The starting design is a nanobody with no reliably predicted position on its target, a GntR family transcriptional regulator from Micrococcales. All structures here are computed rather than measured, as is every verdict on whether binding grows, shrinks or stays the same.

Target sequence: MITLDAADPTPPFEQIRRQLTDEIRSGRLAHGYRLPSVRQLAGDLGIAAGTVARAYAELEQQGLLESSRAGTRVGDIAPIAPEALVAARLYAAALKGLGVGLDDAIRAVRVEWTAAT

Starting nanobody: EVQLVESGGGLVQPGGSLRLSCAASGRISNILFMGWYRQAPGKGRELVAGIDADTGATGYADSVKGRFTISRDNAKNTLYLQMNSLRPEDTAVYYCAFELPRETLLPRGDYEYWGQGTLVTVSS

Residues are numbered sequentially along each chain, not by an antibody scheme. Each round makes replacements in the binder and compares the result with the working design, the best so far.

## Round 1: Gly59→Thr + Leu106→Phe

Gly59 lies in CDR2 and Leu106 in CDR3, and neither has known contacts. With Gly59→Thr + Leu106→Phe, the predicted affinity of the binder for the target falls. The variant has no dependable pose either, so contacts cannot explain the drop. The starting design stays.

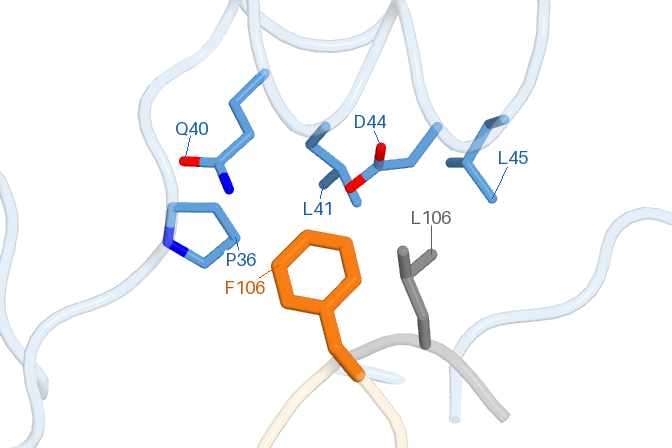
Leu106→Phe near target Pro36, Gln40, Leu41, Asp44 and Leu45, with the old side chain gray, the new one orange and target residues blue. These views use one predicted model apiece and draw its polar contacts as dashes; the text follows the consensus of the predictions, so the two can differ.

## Round 2: Pro101→Arg

Pro101, in CDR3, likewise has no assignable partner. With Pro101→Arg, the modelled association with the target seems to improve greatly. The binder now takes a defined position, with Arg101 hydrogen bonding to the backbone of target Gly27. Arginine offers long reach and hydrogen-bond donors that proline lacks, which may help CDR3 settle against this target loop. The variant becomes the working design.

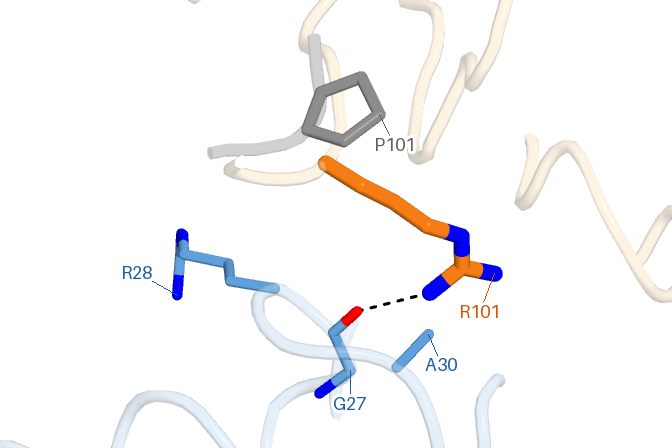
Pro101→Arg beside target Gly27, Arg28 and Ala30.

## Round 3: Arg102→Leu

Arg102, in CDR3, forms a salt bridge with target Glu23. It also lies against the like-charged target Arg28, and their backbones share a hydrogen bond. Computationally, the binder carrying Arg102→Leu binds comparably to the working design.

Leucine keeps the backbone bond and rests against target Glu23, Arg28 and Leu29, while binder Glu103 gains a backbone hydrogen bond to target Tyr33. Losing an attraction and a repulsion together may roughly cancel out. Arg102 stays.

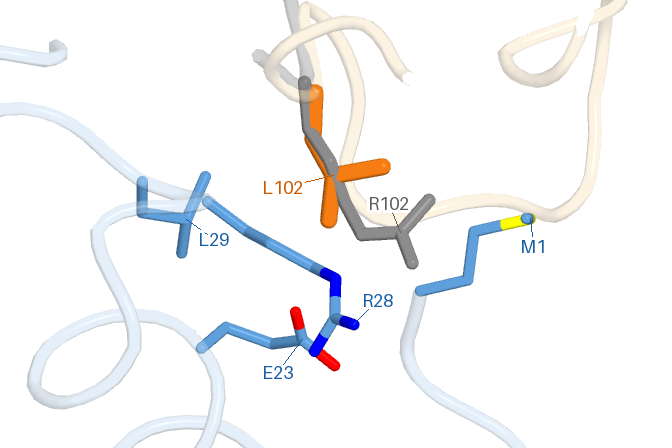
Arg102→Leu among target Met1, Glu23, Arg28 and Leu29.

## Round 4: Thr58→Gly

Thr58, in CDR2, only grazes target Val86. Given Thr58→Gly, the binder is predicted to bind no differently. Glycine is just as peripheral, suggesting that the threonine contributes little. Binder Ala57 loses touch with target Pro82, and binder Pro107 with target Met1, at no evident cost. Thr58 is retained.

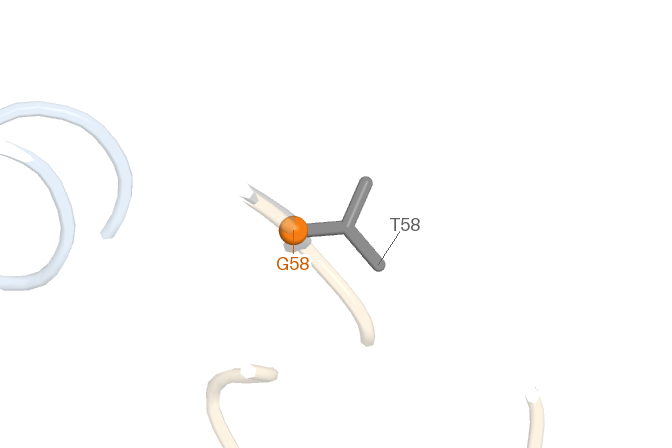
Thr58→Gly, with no target residue near enough to show.

## Round 5: Phe33→Gln

The ring of Phe33, in CDR1, lies against Val86 and Arg89 on a target helix. With Phe33→Gln, predicted affinity falls sharply.

Glutamine still touches target Arg89 and hydrogen bonds to it, as does the backbone of binder Met34. However, the Val86 contact disappears, along with the salt bridge from binder Glu99 to Arg89. The new hydrogen bonds apparently cannot make up for the ring and the charge pair. Phe33 stays.

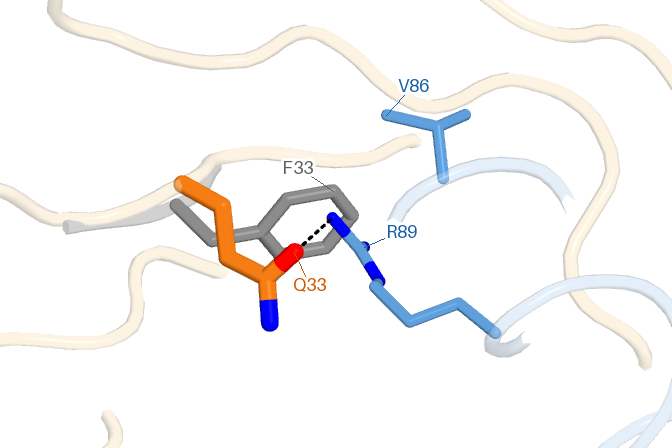
Phe33→Gln beside target Val86 and Arg89.

## Round 6: Gly59→Leu

Gly59, in CDR2, just brushes target Val86 and Leu90. With Gly59→Leu, the modelled association seems to deteriorate badly, and the binder no longer has a reliable pose. Although the neighbors are hydrophobic, there may be no room for a side chain, or the backbone may need glycine's flexibility. Either would fit round 1, where threonine was one of two changes. Gly59 stays.

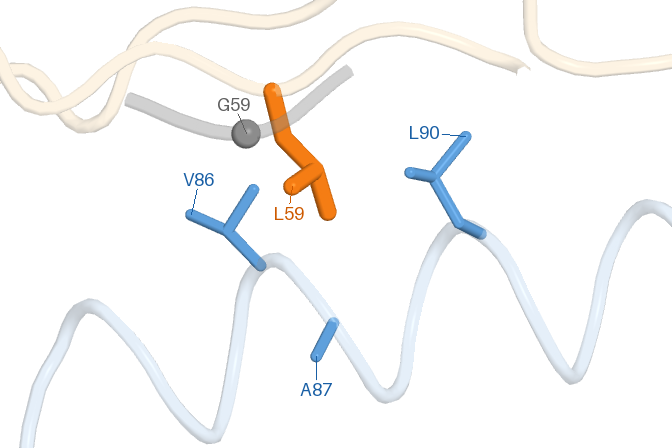
Gly59→Leu near target Val86, Ala87 and Leu90.

## Round 7: Arg101→Tyr

Arg101 reaches from CDR3 to hydrogen bond with the backbone of target Gly27. Computationally, the binder carrying Arg101→Tyr compares very unfavorably with the working design, and its placement becomes uncertain. Merely removing proline therefore seems insufficient to explain round 2. Arginine's charge or flexible reach probably matters, and it is kept.

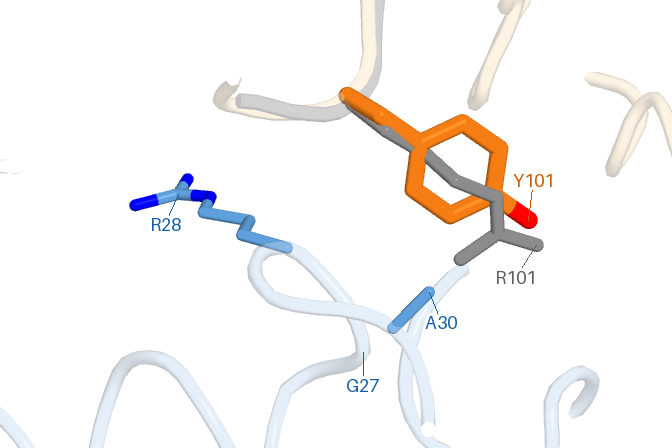
Arg101→Tyr beside target Gly27, Arg28 and Ala30.

## Round 8: Phe33→Tyr

Phe33, in CDR1, contacts target Val86 and Arg89. Given Phe33→Tyr, the binder is expected to bind worse. Tyrosine keeps the Arg89 contact but loses Val86. The setback is smaller than with glutamine, suggesting that a ring helps but an added polar hydroxyl fits poorly. Phe33 remains.

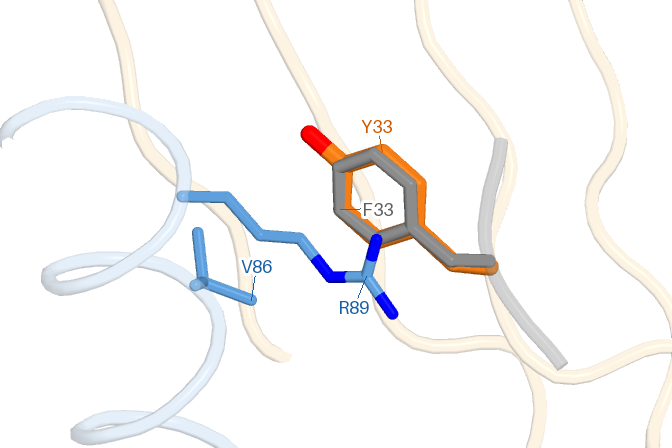
Phe33→Tyr beside target Val86 and Arg89.

## Round 9: Thr58→Ile + Glu99→Trp

Thr58 sits at the fringe near target Val86, whereas Glu99, in CDR3, forms salt bridges with target Arg28 and Arg89. With Thr58→Ile + Glu99→Trp, predicted affinity drops steeply, and no dependable pose remains. Putting a bulky neutral ring in place of an acid between arginines is a plausible cause, but the isoleucine may also contribute. Neither is kept.

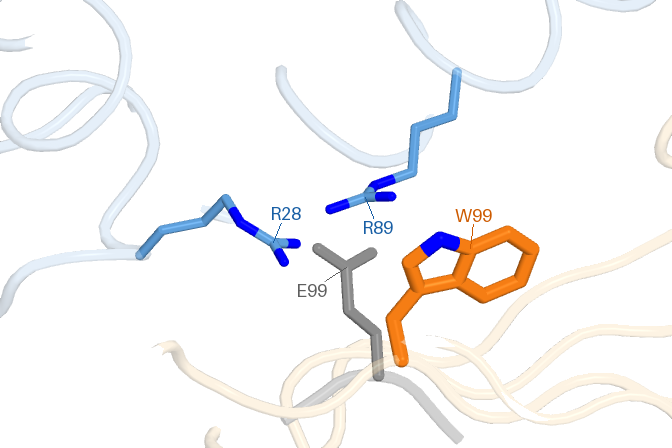
Glu99→Trp with target Arg28 and Arg89.

## Round 10: Leu32→Gln + Pro107→Leu

Leu32, in CDR1, leans on target Arg28, and Pro107, in CDR3, on target Met1. With Leu32→Gln + Pro107→Leu, the modelled association seems to weaken greatly.

Gln32 keeps the Arg28 contact and hydrogen bonds to the backbone of target Ser26, while Leu107 finds no stable partner. Other contacts shift: binder Leu105 leaves target Leu41 and gains a backbone hydrogen bond to target Tyr33, and binder Ala57 leaves target Pro82. These changes do not clearly explain the loss or single out either replacement. Both are dropped.

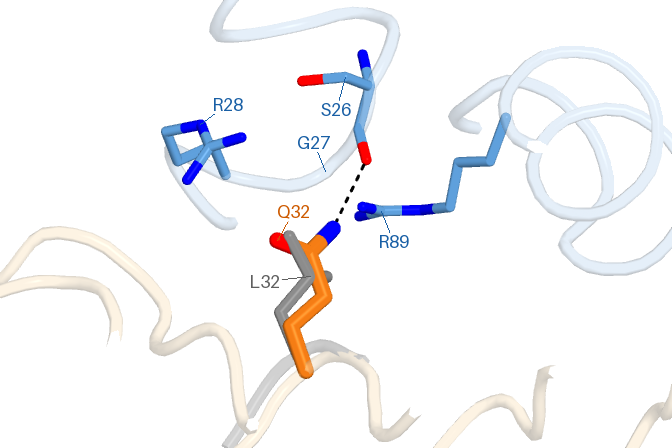
Leu32→Gln near target Ser26, Gly27, Arg28 and Arg89.

## Round 11: Leu105→Arg

Leu105, in CDR3, nestles among target Ile2, Leu20, Leu29, Pro36 and Leu41, and its backbone hydrogen bonds to that of Ile2. Computationally, the binder carrying Leu105→Arg binds about as well as the working design.

Yet arginine makes no lasting contact, and binder Leu106 parts from target Asp44. The contacts do not explain this tolerance, which cautions against assuming that a well-surrounded residue is essential. Leu105 stays.

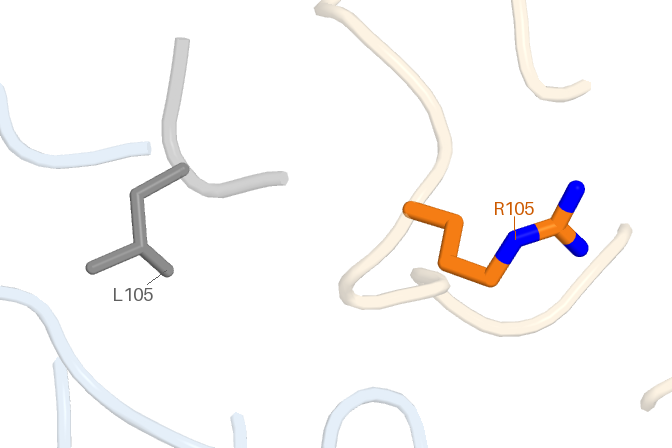
Leu105→Arg, with the old binder laid onto the new pose and no target residue near enough to show.

## Round 12: Leu32→Tyr + Thr104→Ser

Leu32, in CDR1, rests on target Arg28, while Thr104, in CDR3, skims target Tyr33. Given Leu32→Tyr + Thr104→Ser, the binder is predicted to bind better.

Tyr32 spreads across target Ser26, Gly27 and Arg28, hydrogen bonding to the Ser26 backbone and to Arg28. Ser104 stays marginal, and contact with target Met1 passes from binder Pro107 to Leu105. Gln32 also bonded to Ser26, so tyrosine's broader coverage is a likelier source of the gain than that bond, though serine's share is unknown. Both replacements enter the working design.

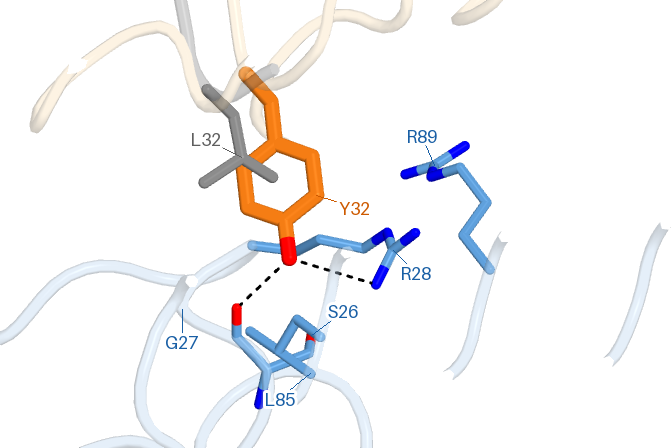
Leu32→Tyr near target Ser26, Gly27, Arg28, Leu85 and Arg89.

## Round 13: Ala57→Val

Ala57, in CDR2, touches Pro82 and Glu83 on a target helix. With Ala57→Val, predicted affinity rises. Valine has the same partners, and binder Leu105 loses its contact with target Met1. The larger nonpolar side chain probably fits more snugly against the proline ring and the glutamate's carbon atoms. Val57 joins the working design.

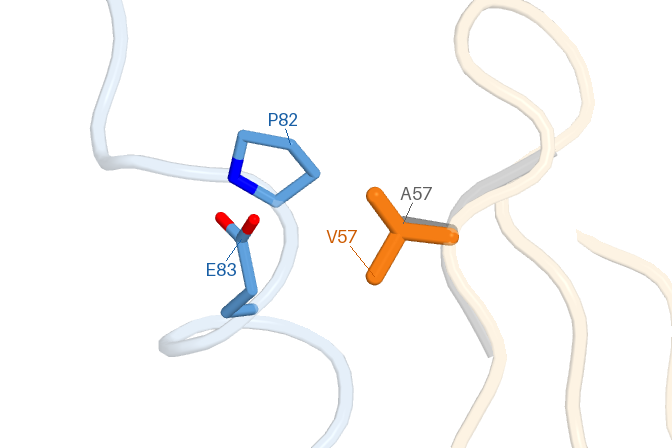
Ala57→Val against target Pro82 and Glu83.

## Round 14: Phe33→Leu + Tyr111→His

Phe33 now lies against target Arg89, and Tyr111, in CDR3, against target Met1. With Phe33→Leu + Tyr111→His, the modelled association seems to deteriorate.

Both new residues keep those partners, but binder Tyr32 loses its hydrogen bond to target Arg28. Leucine lacks a flat aromatic face to offer Arg89, which could matter, although the smaller ring at 111 may also be responsible. The working design is unchanged.

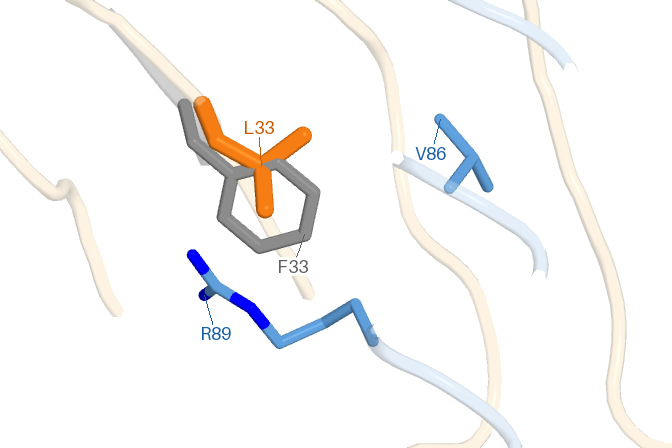
Phe33→Leu beside target Val86 and Arg89.

## Round 15: Phe33→Asp + Arg101→Gly

Phe33 contacts target Arg89, and Arg101 bonds to the backbone of target Gly27. Computationally, the binder carrying Phe33→Asp + Arg101→Gly fares far worse than the working design, and it cannot be placed reliably. Aspartate could in principle pair with Arg89, but both positions have already proved sensitive alone, so either replacement might explain the loss. Neither is adopted.

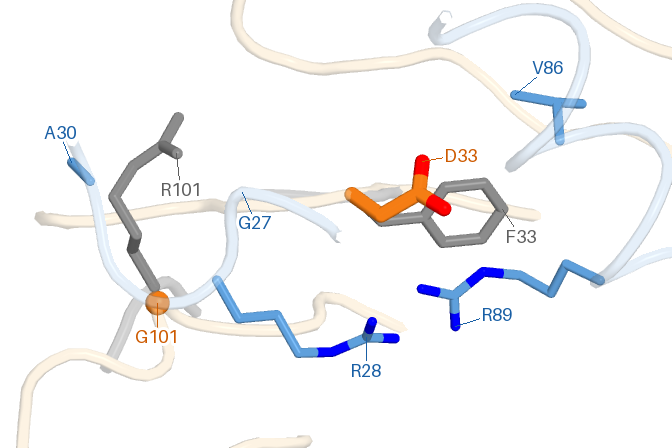
Phe33→Asp + Arg101→Gly laid onto the earlier design's pose, with target Gly27, Arg28, Ala30, Val86 and Arg89.

## Round 16: Pro107→Tyr

Pro107, in CDR3, now makes only glancing contact with target Met1. Given Pro107→Tyr, the binder is expected to bind much as before.

Tyrosine is equally peripheral. Binder Leu105 trades its backbone bond with target Ile2 for one with target Tyr33, and leaves target Leu41 for Met1, while binder Leu106 meets target Pro36. This stretch of CDR3 appears to have several comparable arrangements. Pro107 stays.

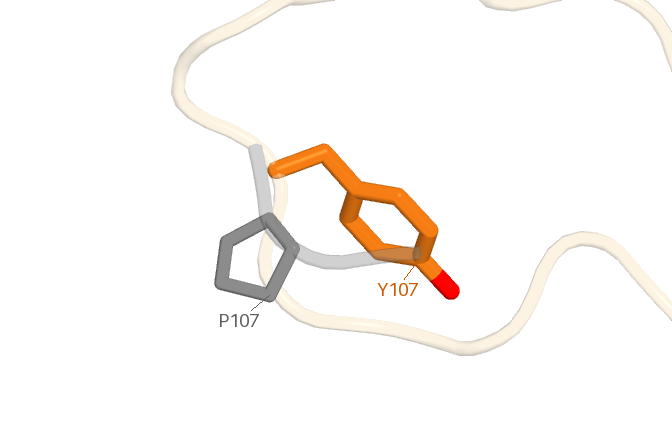
Pro107→Tyr, with the old binder laid onto the new pose and no target residue near enough to show.

## Round 17: Asp52→Arg

Asp52, in CDR2, sits against target Pro82. With Asp52→Arg, predicted affinity stays about where it was.

Arginine touches both Pro82 and Val86 on the target, and binder Leu105 gains target Leu35. Meanwhile, the hydrogen bonds from binder Tyr32 to target Arg28 and from binder Arg101 to target Gly27 disappear. Gains may offset losses, and Arg101's value evidently need not rest on that bond alone. Asp52 is retained.

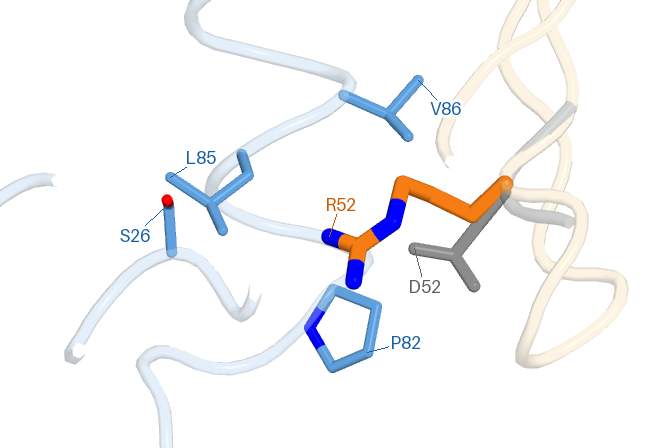
Asp52→Arg near target Ser26, Pro82, Leu85 and Val86.

## The resulting design

The best design overall is that of round 13, carrying Leu32→Tyr + Ala57→Val + Pro101→Arg + Thr104→Ser. It has a confidently modelled interface and is predicted to bind far better than the starting nanobody.

Final nanobody: EVQLVESGGGLVQPGGSLRLSCAASGRISNIYFMGWYRQAPGKGRELVAGIDADTGVTGYADSVKGRFTISRDNAKNTLYLQMNSLRPEDTAVYYCAFELRRESLLPRGDYEYWGQGTLVTVSS

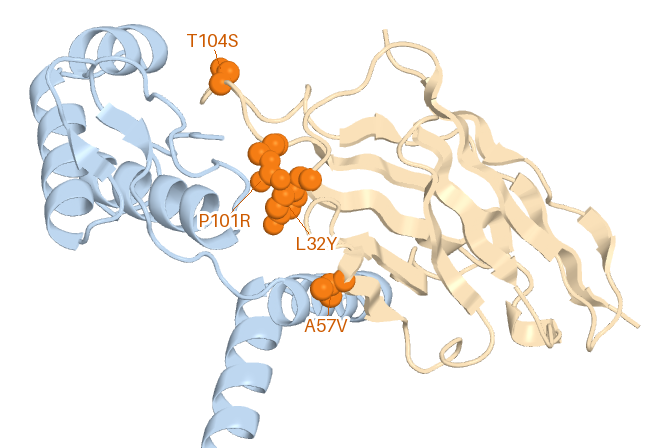
The whole final complex, with the target pale blue, the binder pale orange and side chains that differ from the start as orange spheres.

## What this target wants

The predictions favor a binder that joins two target surfaces, the stretch from Ser26 to Arg28 and the helix from Pro82 to Leu90. At the first, they favor arginine at binder position 101, the source of the largest gain, and tyrosine at 32, which was tested only alongside Ser104. Along the helix, they favor phenylalanine at binder position 33 against target Arg89 and valine at 57 against target Pro82 and Glu83. Binder Glu99 links both surfaces through target Arg28 and Arg89, so an acid there looks worth keeping, though it was never replaced alone.

The predictions argue against polar substitutes at binder position 33, a bulky side chain at 59 and giving up Arg101. Binder positions 52, 58, 102, 105 and 107 each tolerate the single replacement tried, without benefit. Extra hydrogen bonds do not guarantee better predicted binding, and close fit and suitable charge around the target's arginines appear to count for more.